# Fitting a nanobody to the helices of FliT

A helical surface poses a mixed chemical problem. Its greasy side chains favor burial, while its polar groups give up water readily only if offered another partner. The site on the flagellar protein FliT from Chitinibacter had both kinds of group, spread over helices and adjoining loops.

The target sequence, possibly one domain of the protein: MAVFEQTIAAHCALQQQLEYTLTLARTEQWDELHERVPALVAQMQSLPVALGGLNPAQQQQLAVCIQRTDELIQALQPVLQNWQTELARLLSNLNTEQKVHNAYQVRF

The starting binder, a 115-residue nanobody: QVQLQESGGGLVQAGGSLRLSCAVSGILNFLNTIYWYRQAPGKQRELVAIIIPLGGTGYADSAKGRFTISRDNTKNTVYLQMDNLKPEDTAVYYCNAVARGVNYWGQGTQVTVSS

Numbering runs sequentially along each chain and follows no antibody scheme. Every structure and outcome here came from computation, not from an assay. A script chose the changes, and each variant was built on and compared with the incumbent, the best design up to that point.

## 1. F30R, N32K, G56I

F30R and N32K in CDR1, with G56I in CDR2, were predicted to diminish binding severely. Originally, binder Phe30 had no steady partner, Asn32 grazed target Asp70 and Gln74, and Gly56 brushed target Leu47. The variant could not be placed reliably on FliT, so contacts offered no explanation. The starting design remained the incumbent.

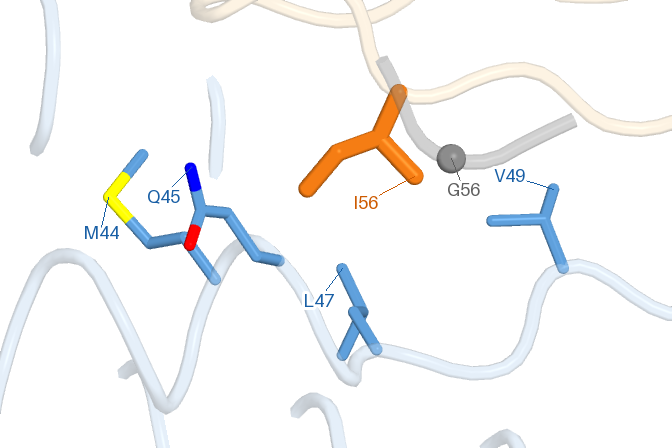
G56I beside target Met44, Gln45, Leu47 and Val49, with the old side chain gray, the new one orange and target residues blue. Only one of the repeated predictions is pictured each time, with dashes for its possible hydrogen bonds; only those that persist from model to model count as bonds in the text.

## 2. V98Y

V98Y, in CDR3, was predicted to boost binding. Both the old valine and the new tyrosine rested against target Gln67. With the partner unchanged, a plausible reading was that the broad ring covered this stretch of helix better. Tyr98 was carried forward.

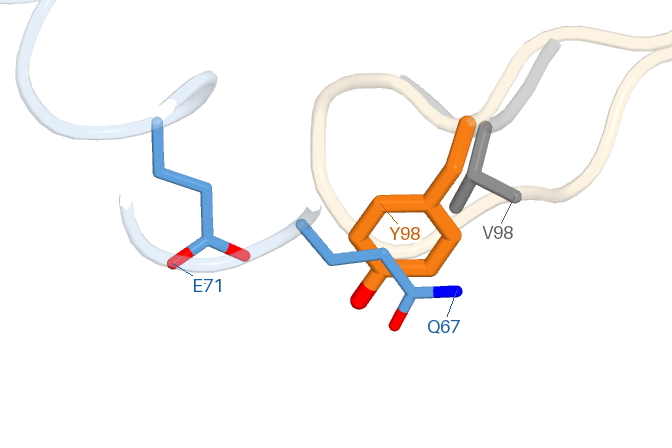
V98Y with target Gln67 and Glu71.

## 3. P53F, G55N, G56R

The CDR2 changes P53F, G55N and G56R gave what was expected to be a stronger binder. Binder Pro53 had contacted target Ile73, whereas Phe53 also reached Leu14, Met44, Leu47 and Thr69, a largely hydrophobic patch. Where binder Gly56 had skimmed target Val49, Arg56 hydrogen-bonded to the backbone of target Met44, Gln45 and Leu47. Binder position 55 had no steady contact either way. Credit could not be divided, and all three changes joined the incumbent.

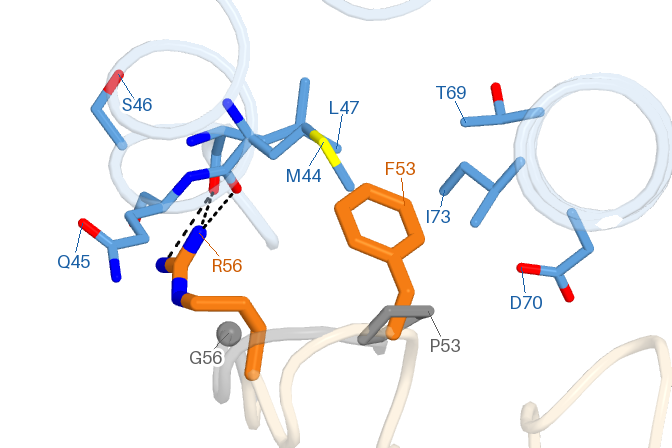
P53F and G56R among target Met44, Gln45, Leu47, Thr69 and Ile73.

## 4. I52F, L54N, R100S

Combining I52F and L54N in CDR2 with R100S in CDR3 was computed to be unfavorable. Binder Phe52 kept the contact with target Val49 and added Ile66, but Asn54 only brushed target Met44 and Gln45, where leucine had nestled. Binder Ser100 grazed target Gln74. Meanwhile, binder Phe53 lost target Leu47 and Thr69, suggesting that its new neighbors had unseated it. The changes were dropped.

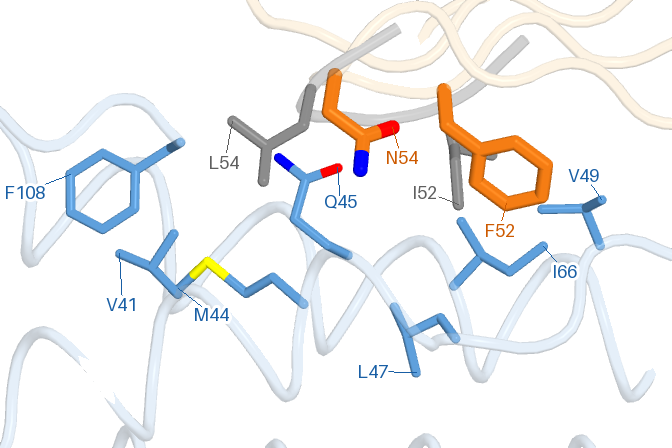
I52F and L54N near target Met44, Gln45, Val49 and Ile66.

## 5. T33A, L54I

A weaker binder was expected from T33A in CDR1 plus L54I in CDR2. Binder Thr33 had touched target Ile66 and hydrogen-bonded to Asp70; alanine lost Ile66 and could bond to Asp70 only through its backbone. Binder Ile54 lost leucine's contacts with target Met44 and Gln45. The nanobody also moved, pulling its Phe53 off target Leu47 and Thr69. Either change could have been responsible, and neither was kept.

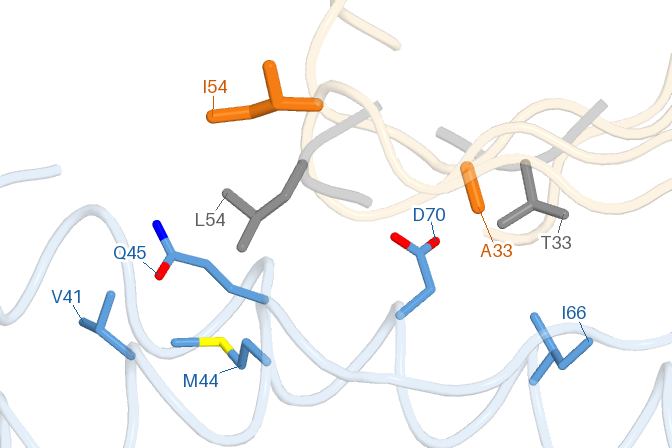
T33A and L54I with target Met44, Gln45, Ile66 and Asp70.

## 6. N32R

N32R, in CDR1, was predicted to leave binding essentially unchanged. Binder Asn32 had only grazed target Asp70, while the longer arginine lay against target Gln74 and hydrogen-bonded to it. An exposed hydrogen bond may do little more than replace one with water. The incumbent kept Asn32.

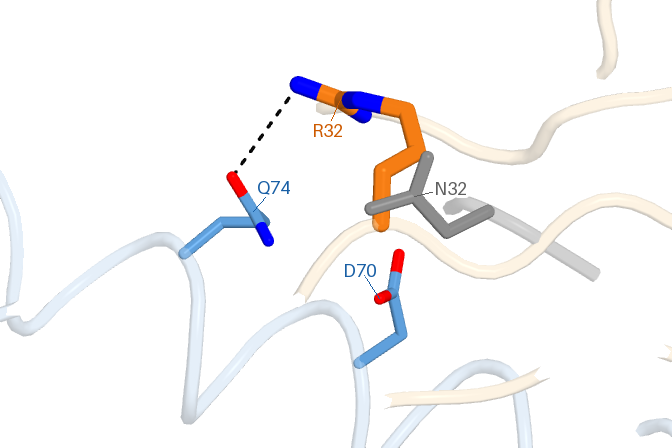
N32R beside target Asp70 and Gln74.

## 7. F53P, Y98E

F53P in CDR2 and Y98E in CDR3 were predicted to be highly damaging. They removed the binder ring lying among target Leu14, Met44, Leu47, Thr69 and Ile73, along with the one against Gln67. No dependable binding arrangement emerged. Lost aromatic surface was a likely cause, though the two changes could not be separated. Both were discarded.

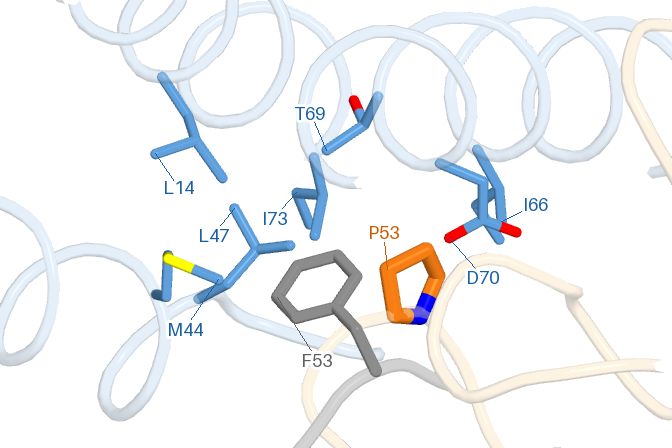
F53P, with the variant laid onto the earlier design's pose, near target Leu14, Met44, Leu47, Thr69 and Ile73.

## 8. F30T, T33Y

The CDR1 pair F30T and T33Y was computed to be strongly unfavorable. Binder position 30 had no steady contact before or after. Binder Tyr33 pressed against target Ile66 and Asp70 but lacked threonine's hydrogen bond, perhaps covering the carboxylate without satisfying it. An effect of Thr30 on loop shape was also possible. The incumbent stood.

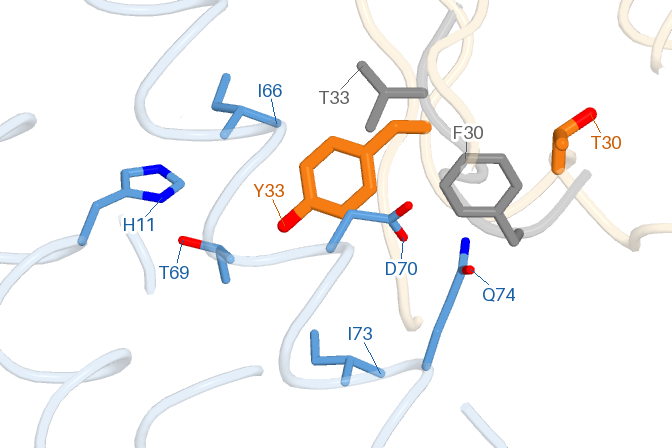
F30T and T33Y with target Ile66, Asp70, Ile73 and Gln74.

## 9. N32Q, R56A, R100N

N32Q in CDR1, R56A in CDR2 and R100N in CDR3 produced what was expected to be a much weaker binder. Binder Gln32 and the backbone of Asn100 gained hydrogen bonds to target Gln74. Binder Ala56, however, lost arginine's bonds to the backbone of target Met44, Gln45 and Leu47. The new polar contacts apparently could not compensate, and the variant was set aside.

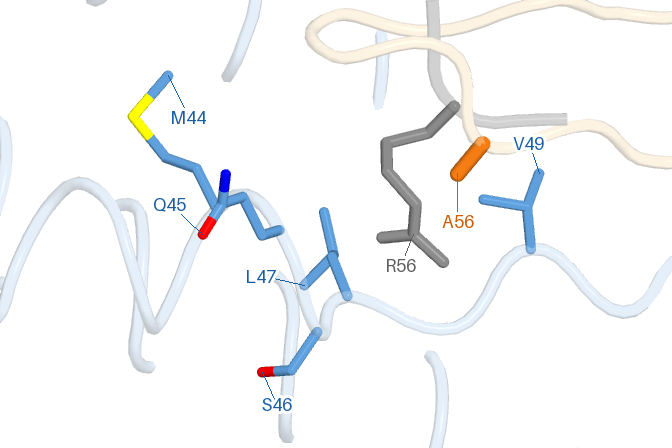
R56A beside target Met44, Gln45, Leu47 and Val49.

## 10. L31N, Y35G

Binding was predicted to diminish sharply with L31N and Y35G, both in CDR1. Binder Leu31 had skimmed target Asp70 and Gln74, and Asn31 gained a hydrogen bond to target Gln77. Binder Gly35 lost tyrosine's contact with target Ala63. Deleting a whole ring may have left a gap or loosened the nanobody itself. Neither change was retained.

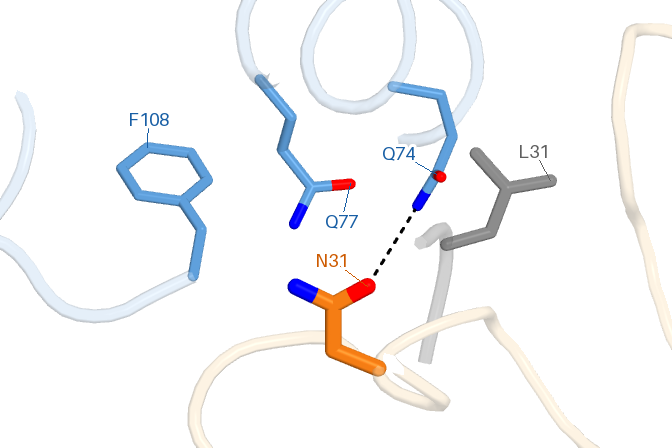
L31N, with the old binder laid onto the new pose, near target Gln74, Gln77 and Phe108.

## 11. N32R, T33N

Together, N32R and T33N in CDR1 were predicted to be advantageous. Unlike the asparagine before it, binder Arg32 formed a salt bridge with target Asp70 and lay against Gln74. Binder Asn33 preserved threonine's Ile66 contact and Asp70 hydrogen bond on the target. Nearby, binder Phe53 gained target His11 and Ile66 while leaving Met44.

Since N32R alone had been neutral in variant 6, T33N made the difference in this pairing, possibly by letting the loop bring arginine to the carboxylate. Both changes entered the incumbent.

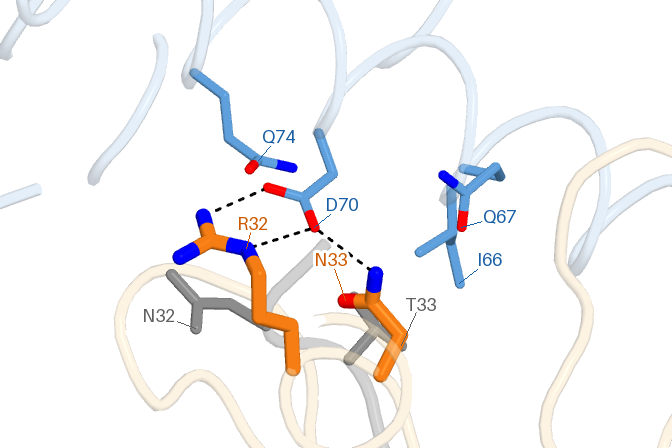
N32R and T33N with target Ile66, Asp70 and Gln74.

## 12. R56G

R56G, in CDR2, was predicted to diminish binding. Glycine lost the binder arginine's contact with target Val49 and its hydrogen bonds to the backbone of target Met44, Gln45 and Leu47. Backbone carbonyls exposed where a helix ends are natural partners for arginine's donors. This single change showed that Arg56 contributed in its own right, and it stayed.

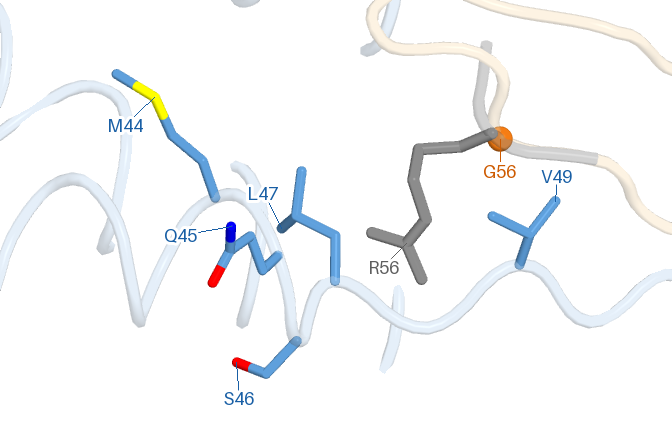
R56G near target Met44, Gln45, Leu47 and Val49.

## 13. L54E

L54E, in CDR2, was predicted to be tolerated, with no clear gain or loss. Binder Leu54 had leaned on target Met44 and Phe108, while glutamate found no steady partner. Those contacts thus seemed dispensable, a reason not to blame position 54 alone for variants 4 and 5. The incumbent retained leucine.

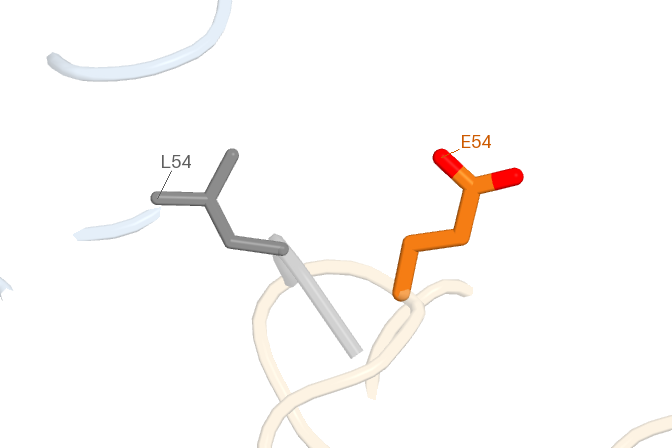
L54E, with the old binder laid onto the new pose and no target residue close enough to draw.

## 14. R32N, G58A

R32N in CDR1 with G58A in CDR2 was computed to be unfavorable. Binder Asn32 offered target Asp70 a neutral hydrogen bond in place of the salt bridge, and binder Asn33 lost its own bond to that carboxylate. Binder Ala58 sat closer against target Val49 and Leu51 than glycine had. Weaker pairing with Asp70 was the likelier cause, and both changes were dropped.

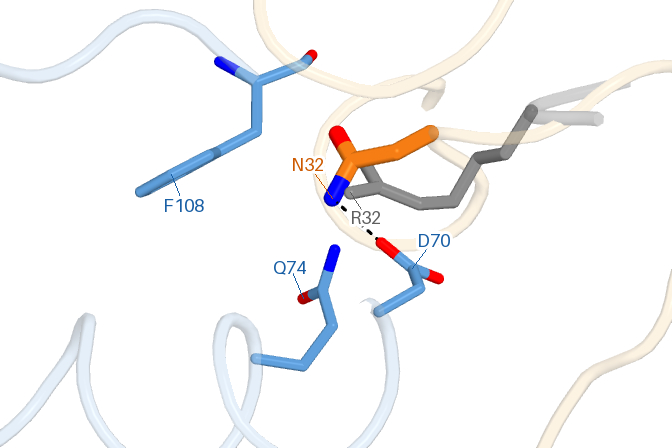
R32N with target Asp70, Gln74 and Phe108.

## 15. F53L

F53L, in CDR2, was expected to give a far weaker binder. The binder's ring had spanned target His11, Leu47, Ile66, Thr69, Asp70 and Ile73; leucine reached only Met44 and Ile73. Hydrophobicity alone was apparently insufficient, and the patch seemed to need a broad, flat side chain. Phe53 remained.

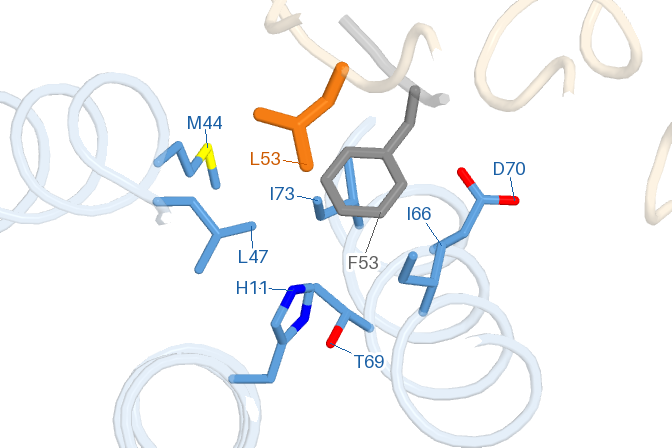
F53L among target His11, Met44, Leu47, Ile66, Thr69, Asp70 and Ile73.

## 16. R32E, R56N, T57L

R32E in CDR1, with R56N and T57L in CDR2, was predicted to be severely damaging. Binder Glu32 lost arginine's contacts with target Asp70 and Gln74, plausibly through repulsion by the aspartate. Binder Asn56 still bonded to the backbone of target Met44, Gln45 and Leu47, and Leu57, like threonine, only brushed target Val49. The nanobody settled in a different position. Suspicion fell mainly on the charge reversal, and nothing was carried forward.

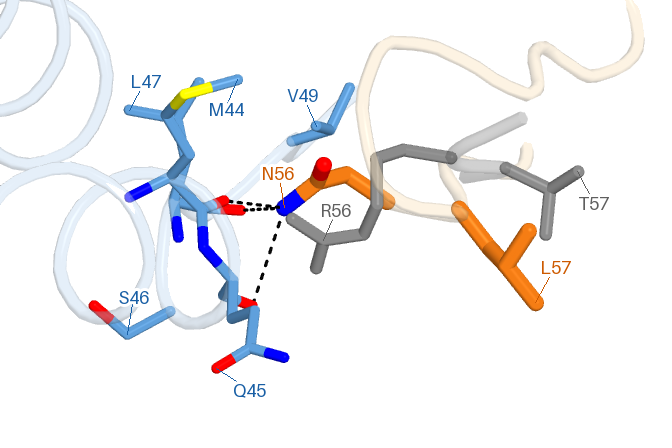
R56N and T57L beside target Met44, Gln45, Leu47 and Val49.

## 17. R32L

R32L alone, in CDR1, was computed to be very unfavorable. Leucine could not form the salt bridge to target Asp70 and had no steady contact. The nanobody moved, and its Phe53 lost target His11 and Ile66. With Asn33 present, binder Arg32 seemed to help hold the whole arrangement in place, so it was kept.

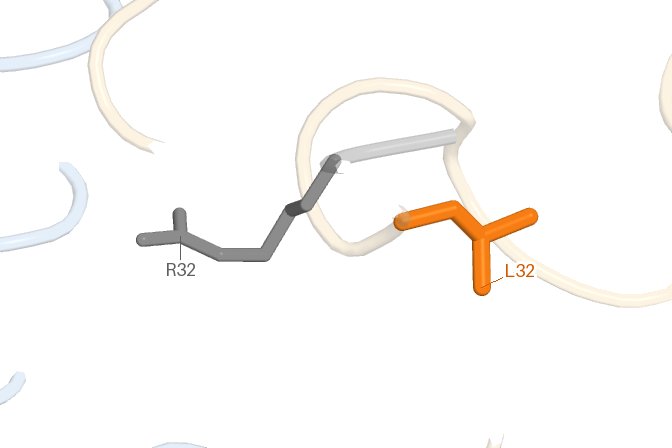
R32L, with the old binder laid onto the new pose and no target residue near enough to show.

## 18. N33H, T57I, G58V

N33H in CDR1, plus T57I and G58V in CDR2, was predicted to diminish binding greatly. Binder His33 bonded to target Gln74, abandoning asparagine's partners, Ile66 and Asp70. Binder Ile57 lost a faint contact with target Val49, while Val58 settled against target Val49 and Leu51. The nanobody was displaced and its Arg32 salt bridge broke, perhaps because of the added bulk. The incumbent stood.

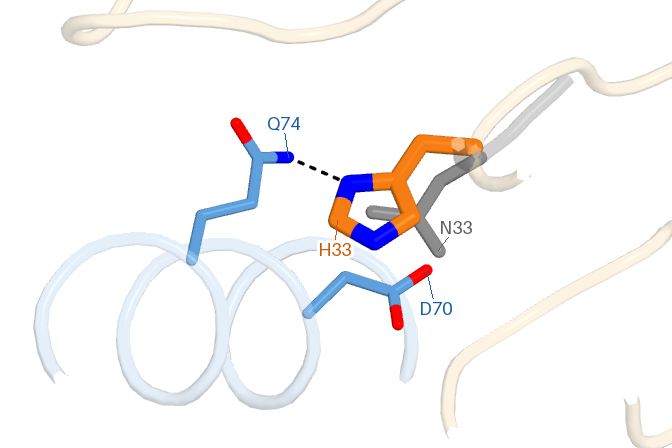
N33H, with the old binder laid onto the new pose, near target Asp70 and Gln74.

## What FliT wants from a binder

The best design was variant 11, carrying N32R, T33N, P53F, G55N, G56R and V98Y. It was expected to be a far stronger binder than the start, with a confidently modelled interface.

Its sequence: QVQLQESGGGLVQAGGSLRLSCAVSGILNFLRNIYWYRQAPGKQRELVAIIIFLNRTGYADSAKGRFTISRDNTKNTVYLQMDNLKPEDTAVYYCNAYARGVNYWGQGTQVTVSS

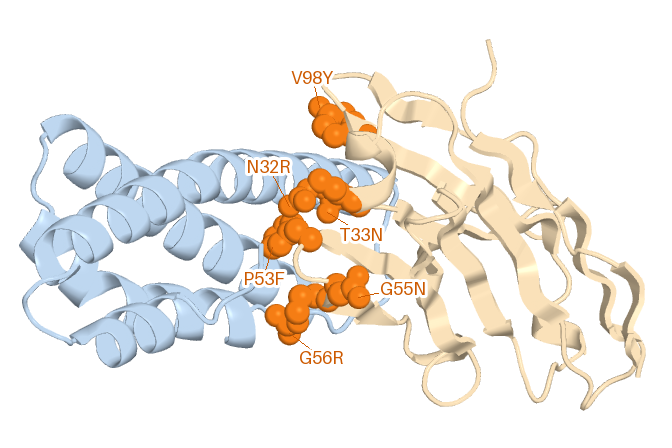
The final complex, with the target pale blue, the binder pale orange and side chains that differ from the start as orange spheres.

The predictions favored phenylalanine at binder position 53, covering the patch around target Leu47, Ile66, Thr69 and Ile73. At target Asp70, they favored a partnership between a positive charge, binder Arg32, and a compact hydrogen-bond donor, Asn33. They also favored binder Arg56 facing the backbone of target Met44, Gln45 and Leu47, and Tyr98 along the helix bearing target Gln60, Ala63, Val64 and Gln67. Binder Tyr35, against target Ala63 and Ile66, looked worth keeping, though it was never changed alone. Binder position 54 tolerated glutamate.

The predictions argued against shrinking binder residue 53 or 56 and against removing the positive charge at 32 once Asn33 was present. Variants with a ring at binder position 33 also fared badly, although each carried other changes. Extra hydrogen bonds to target Gln74 or Gln77 never came with a predicted gain, and were no substitute for the central contacts.